# A minibinder against the active-site face of thioredoxin

Target, thioredoxin: MQIDELSFDTEVLQSHQLVLVDFWAPWCGPCRMIAPILDEIAQELDIKVVKLNTDENPNLATEYGIRSIPTLMLFKKGQRLDTVIGAVPKSTLMNTIEKYL

Starting binder, 94 residues: PLKPEEVNPDHLERYIQVVKENDPNVSLKEIIRFHVQGVEQLRIQKENGLSEDELREVVEMIANGAKKEFGLTDEKAQQIYDIMMEVMYEVINQ

Folding the sequences together gives this model.
Amino acid sequence: MQIDELSFDTEVLQSHQLVLVDFWAPWCGPCRMIAPILDEIAQELDIKVVKLNTDENPNLATEYGIRSIPTLMLFKKGQRLDTVIGAVPKSTLMNTIEKYL
Amino acid sequence: PLKPEEVNPDHLERYIQVVKENDPNVSLKEIIRFHVQGVEQLRIQKENGLSEDELREVVEMIANGAKKEFGLTDEKAQQIYDIMMEVMYEVINQ
Repeated sequence: MQIDELSFDTEVLQSHQLVLVDFWAPWCGPCRMIAPILDEIAQELDIKVVKLNTDENPNLATEYGIRSIPTLMLFKKGQRLDTVIGAVPKSTLMNTIEKYL
Repeated sequence: PLKPEEVNPDHLERYIQVVKENDPNVSLKEIIRFHVQGVEQLRIQKENGLSEDELREVVEMIANGAKKEFGLTDEKAQQIYDIMMEVMYEVINQ
């Protein structure tokens, strides 16, 4: 699910689910490498996965201190819980997410 | 971001050759970008404390990504995997 600066509050901060935000850009090869892993995780766990294009949404990228991509952030009840930098294996990402389920 | 001159030139030249042998029409700029991004990911994840087994999984992800990006045959994708395994061991030994 693609989101932007207009929908971030509704889709991420007001969500009742655990939310994984994927900060990405079209030029980013590693971002494409993790995309299928994120699809699998969204099907396997009770988690909402959303994607935010940093080229199109520079204000949010700046606000959350995005220095490299991909960056994955976990939110629950409007609060940032954790951050994963770069393309990691599925098992590594699952272990991080499961801490907050 | 990592620059092309900051990667091992032997790995880069071999990576380019594999992709060009598979499809001579692929942009040199795109091949270099993909390789450099892969090297950067291995360096980042090593710095983040990923184990050798986890870094091997990252290499698998990189090779599969290259296969999809460049339409590689299984043989050429394996050659990319082998090159990126050499990168991984270089990163581990630094």

The site began at thioredoxin's active-site segment, around Trp27, Gly29 and Pro30, and continued along the helix bearing Arg32, Met33 and Ile37. Next to it lay the target's strand residue Ile85, a loop from Gly86 to Pro89, and a helix carrying Ser91 and Thr92. The binder met this surface mainly with its second and third helices. All structures and changes in binding described here were computed, and none was checked by experiment.

Each candidate was made from the parent sequence, meaning the best design up to that point. Mutations always refer to the binder.

## The Ile85 strand and the Arg32–Met33 patch

The first candidate changed Gln45 to Tyr and Glu69 to Phe, and came out far behind in the prediction. Gln45 had hydrogen-bonded to the backbone of target Ile85, and Glu69 had formed a salt bridge with target Arg32. With aromatic rings at both positions, the binder could not be placed reliably, and neither mutation could be singled out as the cause.

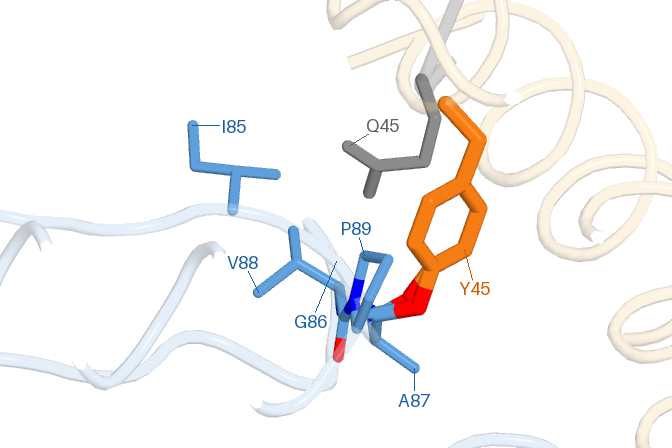
Gln45 to Tyr beside target Ile85 through Pro89, with the old side chain in gray, the new one in orange and target residues in blue. Here and below, any dashes link polar atoms that lie close in one sampled model; some don't hold up in repeat predictions, and the text doesn't count them.

Asn48 to Gln together with Gly65 to Phe made the design much more likely to bind, by the model. On helix 2, Asn48 had only grazed target Ile85, whereas the longer Gln hydrogen-bonded to its backbone. On helix 3, Gly65 had hardly reached target Met33, but Phe lay against Gly29, Arg32 and Met33, plausibly covering surface that glycine had left open.

Nearby, binder Ile44 settled against target Ile85, and binder Gln45 traded its hydrogen bond for contact with target Val88. Either mutation could have supplied the gain, and both entered the parent sequence.

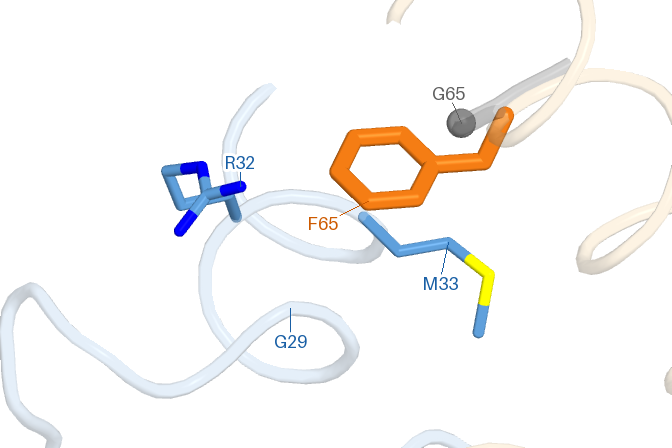
Gly65 to Phe, with target Gly29, Arg32 and Met33.

Pairing Glu54 to Arg with Glu69 to Leu was computed to be unfavorable. Glu54's hydrogen bond to target Thr92 and Glu69's salt bridge to target Arg32 both gave way to glancing contacts, and binder Phe65 lost touch with target Gly29. The cost could have come from either end of this stretch of helix 3, and the parent sequence was kept.

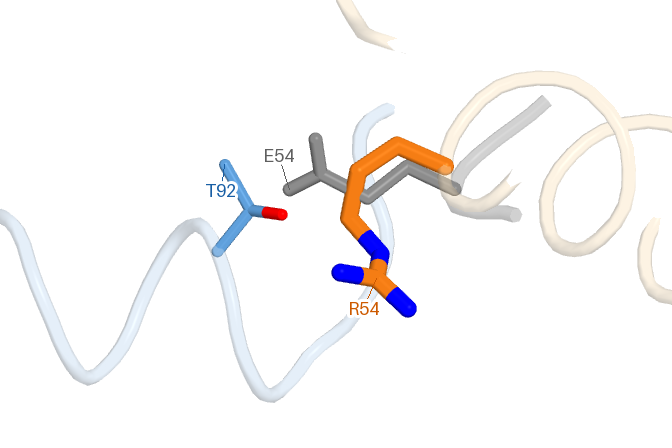
Glu54 to Arg near target Thr92.

A candidate carrying Ile62 to Ser and Glu69 to Arg fell far behind in the prediction. It gave no dependable complex, so any explanation had to come from the parent sequence. Serine would have removed much of Ile62's nonpolar contact with target Met33, while arginine would have set a positive charge opposite target Arg32.

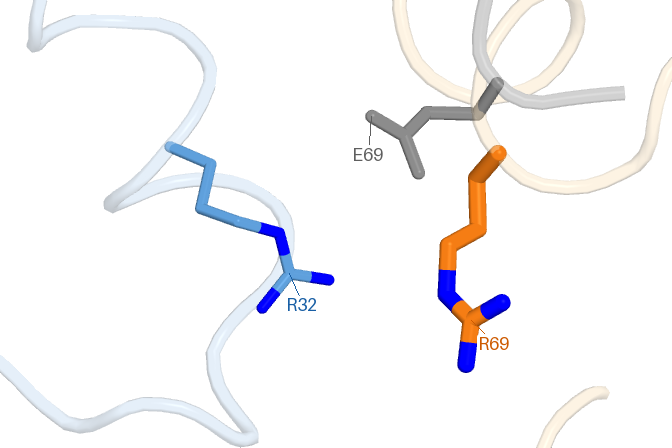
Glu69 to Arg opposite target Arg32.

Ile44 to Trp, made alone, was computed to be strongly unfavorable. Like isoleucine, the tryptophan rested on target Ile85, and it even added a hydrogen bond to that backbone. However, binder Gln48 lost its own bond there, and binder Gln45 lost contact with target Val88. The large ring probably disturbed the fit of its neighbors on helix 2.

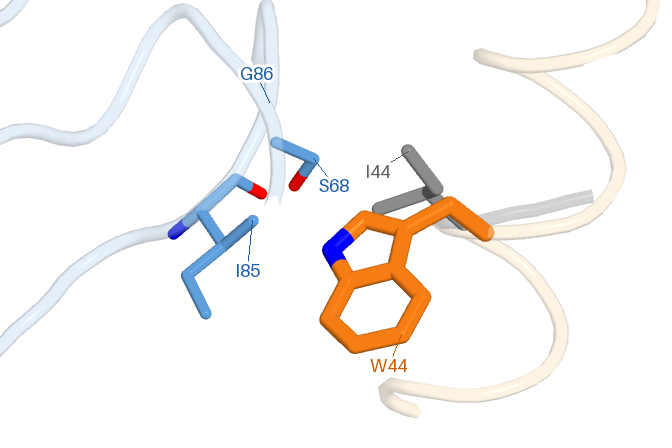
Ile44 to Trp among target Ser68, Ile85 and Gly86.

With Ile62 to Phe and Phe65 to Val, the design was much less likely to bind, by the model. The new Phe62 kept contact with target Met33 and also reached Pro30, but Val65 touched only Met33, giving up target Gly29 and Arg32. An aromatic ring one turn earlier in the helix was apparently no substitute for the previous arrangement.

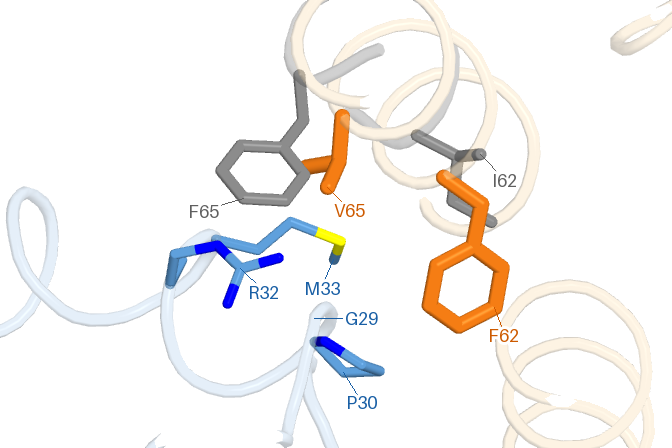
Phe65 to Val and Ile62 to Phe, with target Gly29, Pro30, Arg32 and Met33.

The next candidate combined Phe34 to Gln with Phe65 to Arg and came out far behind in the prediction. Binder Phe34 had only brushed target Arg32, whereas Phe65 had covered the patch around it. No trustworthy bound arrangement emerged. Repulsion between the new arginine and target Arg32 was one possible reason, though losing Phe34 might also have unsettled the binder's own fold.

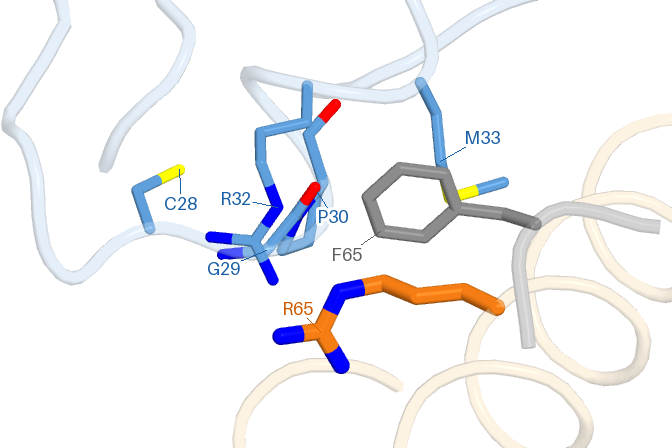
Phe65 to Arg beside target Cys28, Gly29, Pro30, Arg32 and Met33.

Changing Gln37 to Ile and Phe65 to Asp was computed to be highly unfavorable. Ile37 stayed against target Pro30 but could not make glutamine's hydrogen bonds to the backbone of target Trp27 and Gly29. Asp65 formed a salt bridge with target Arg32 and still touched Met33, but no longer Gly29. The new charge pair did not rescue the candidate, perhaps because an exposed salt bridge repays little of what a buried ring provides, though the two mutations were not separated.

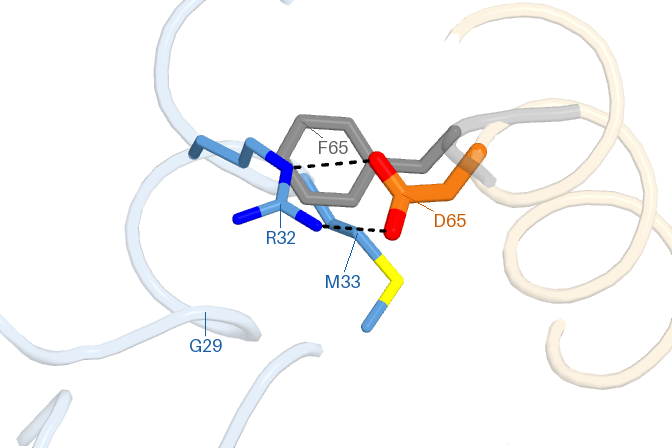
Phe65 to Asp facing target Gly29, Arg32 and Met33.

The single mutation Ile44 to His left the binder far less likely to bind, by the model. Histidine behaved much as tryptophan had, keeping the contact with target Ile85 and bonding to its backbone while binder Gln48 lost its bond. Taken together, the two results suggested that an aliphatic side chain fitted here better than a ring, even one offering a hydrogen bond.

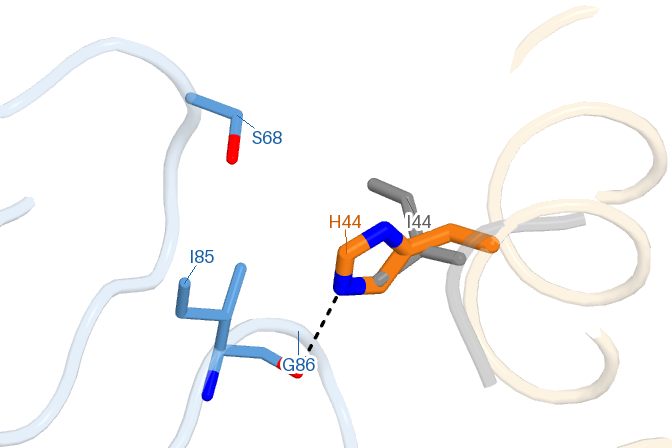
Ile44 to His, with target Ser68, Ile85 and Gly86.

## The hydrophobic center and the active-site rim

Glu54 to Ala with Met61 to Val put the design far behind in the prediction. In the parent sequence, Met61 had stretched between target Met33 and Ile37 on one side and Val88 and Pro89 on the other, and Glu54 had bonded to target Thr92. The candidate had no well-defined position on the target. Valine was probably too short to span that gap, and alanine could not have kept the hydrogen bond.

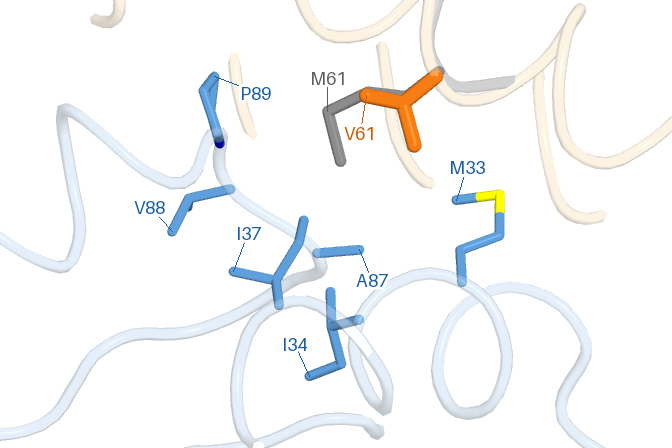
Met61 to Val amid target Met33, Ile37, Val88 and Pro89.

Gln17 to Glu and Gln37 to Glu were together computed to be favorable, and both joined the parent sequence. Position 17, on helix 1, had no persistent target contact before or after. Glu37 remained against target Pro30 but lost the bonds to the Trp27 and Gly29 backbone. Binder Gln45 regained its bond to target Ile85, while binder Arg33 came close to the like-charged target Arg32. These mixed changes did not clearly explain the gain.

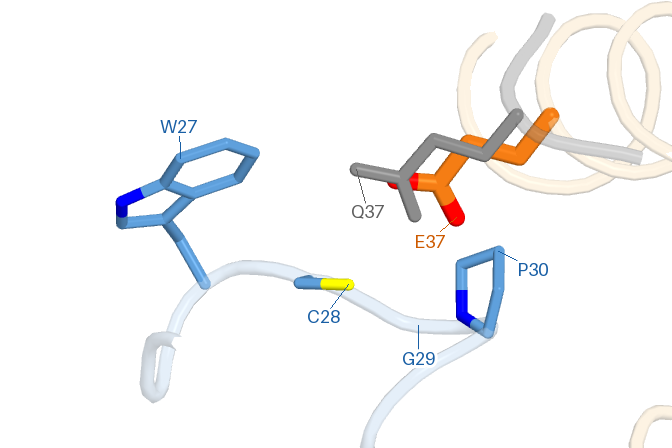
Gln37 to Glu beside target Trp27, Cys28, Gly29 and Pro30.

Mutating both Gln48 and Met61 to Ile made binding much less likely, by the model. Gln48 had lain against target Ile85 and bonded to its backbone, and Met61 had occupied the nonpolar center of the site. No reliable complex was obtained. Isoleucine is hydrophobic, but its branched shape may have been a poor replacement for either of these longer, flexible side chains.

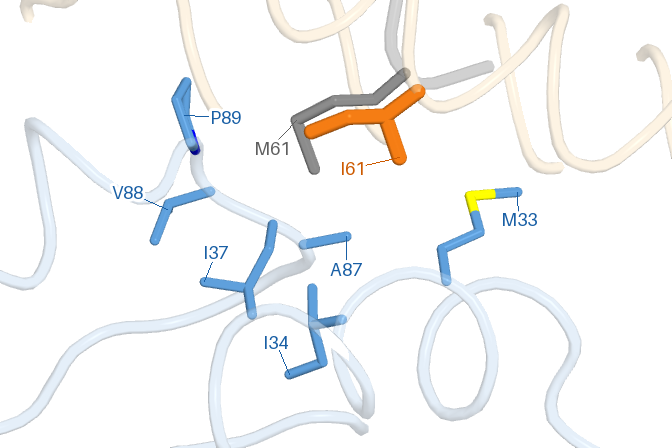
Met61 to Ile, with target Met33, Ile37, Val88 and Pro89.

The candidate with Glu37 to Pro and Gln45 to Tyr trailed far behind in the prediction. The old residues had engaged target Pro30 and the Ile85 backbone, respectively, and the new ones could not be located with confidence. Proline may have distorted helix 2, and tyrosine may have been too bulky beside the target backbone.

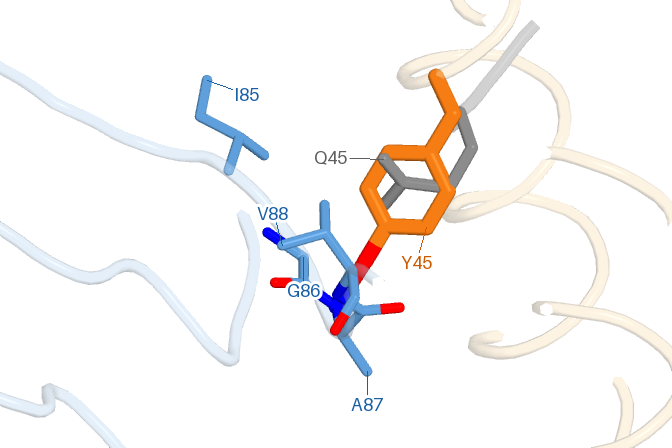
Gln45 to Tyr alongside target Ile85, Gly86, Ala87 and Val88.

Met61 to Leu plus Phe65 to Ile was computed to be very unfavorable. Between them, the original residues had covered the target from Gly29 and Met33 across to Val88 and Pro89, and without them the binder's placement became uncertain. Since both replacements were nonpolar, reach and shape seemed to matter at one or both positions, beyond hydrophobicity alone.

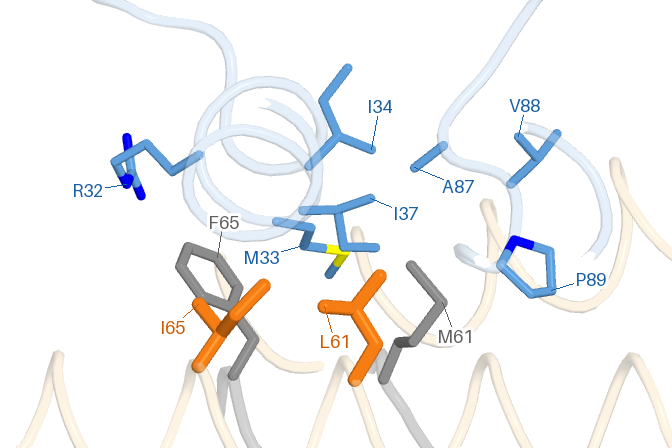
Met61 to Leu and Phe65 to Ile, with target Arg32, Met33, Ile37, Val88 and Pro89.

## The Gly86 loop and the adjoining helix

Gln45 to Val, on its own, came out ahead in the prediction and was carried forward. Glutamine's hydrogen bond to the target Ile85 backbone was replaced by valine's contact with Gly86, and binder Gln48 lost its backbone bond too. In return, binder Gln41 gained a hydrogen bond to the backbone of target Ile69 and contact with Ala87, while binder Leu50 met target Val88. Glycine leaves the main chain exposed, and a compact side chain opposite it probably let helix 2 sit more snugly.

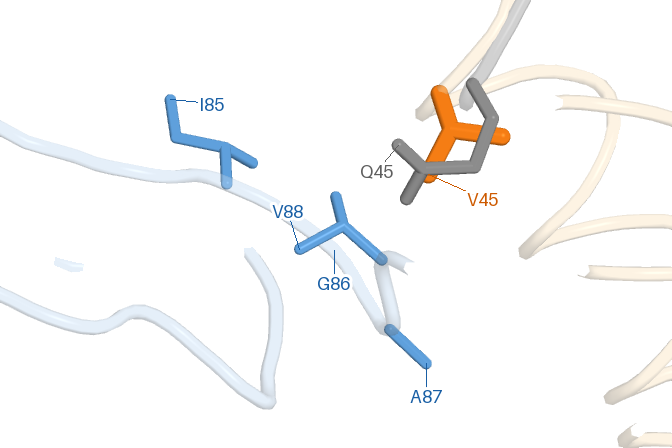
Gln45 to Val next to target Ile85, Gly86, Ala87 and Val88.

Glu54 to Lys with Glu69 to Pro was about level in the prediction, so the parent sequence stood. Lys54 hydrogen-bonded to target Ser91 in place of Thr92, and Pro69 gave up the salt bridge to target Arg32 without making any lasting contact. That bridge therefore seemed dispensable, at least alongside Lys54, and its loss alone was unlikely to explain the earlier setbacks involving position 69.

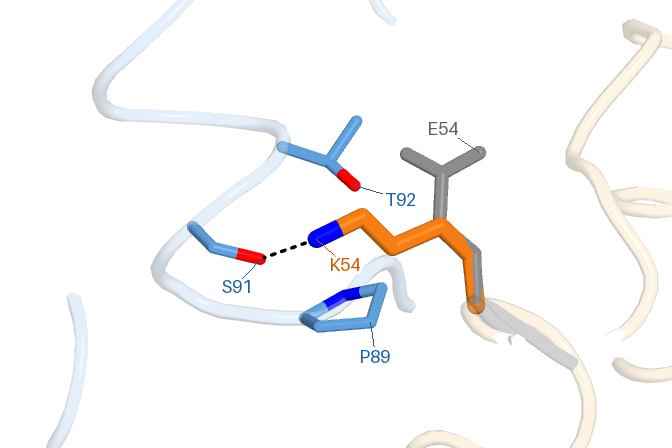
Glu54 to Lys near target Pro89, Ser91 and Thr92.

## The interface as a whole

The best design carried Gln17 to Glu, Gln37 to Glu, Gln45 to Val, Asn48 to Gln and Gly65 to Phe. By the model, it was far more likely to bind than the starting binder, and its interface was predicted with confidence.

Its sequence: PLKPEEVNPDHLERYIEVVKENDPNVSLKEIIRFHVEGVEQLRIVKEQGLSEDELREVVEMIANFAKKEFGLTDEKAQQIYDIMMEVMYEVINQ

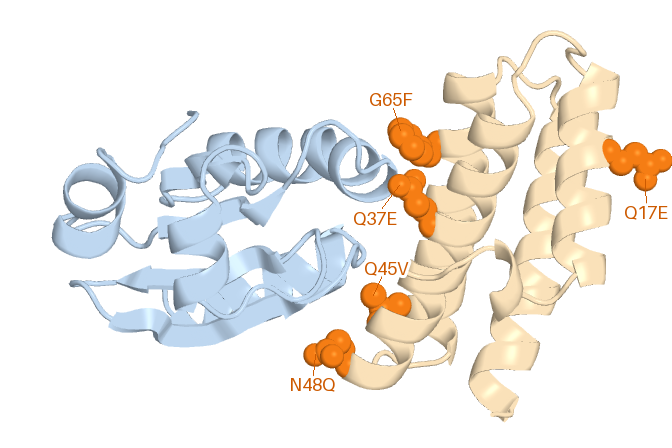
The whole final complex, with the target in pale blue, the binder in pale orange and side chains that differ from the start as orange spheres.

On binder helix 3, the predictions favored a closely fitted nonpolar surface around target Met33. A long, flexible Met61 reached across to target Val88 and Pro89, Ile62 sat beside it, and an aromatic Phe65 covered target Gly29, Arg32 and Met33. Every candidate that replaced one of these binder residues fell far behind, although each carried a second mutation.

On binder helix 2, they favored aliphatic side chains at Ile44 and Val45, opposite target Ile85 and Gly86, and these were the only preferences isolated by single mutations. Binder Gln48 also leaned on target Ile85. Polar side chains met the target's backbone: in the final complex, binder Arg33 bonded to Trp27, Glu37 to Gly29, and Gln41 to Ile69 and Ala87, though positions 33 and 41 were never varied. At the margins, binder Glu54 and Glu69 made polar contacts that appeared more negotiable.

The predictions argued against rings at position 44 and, less directly, against tyrosine at 45, proline at 37, branched residues at 61, and smaller or charged residues at 65. Across this face of thioredoxin, they tended to favor a close fit over an extra hydrogen bond or salt bridge.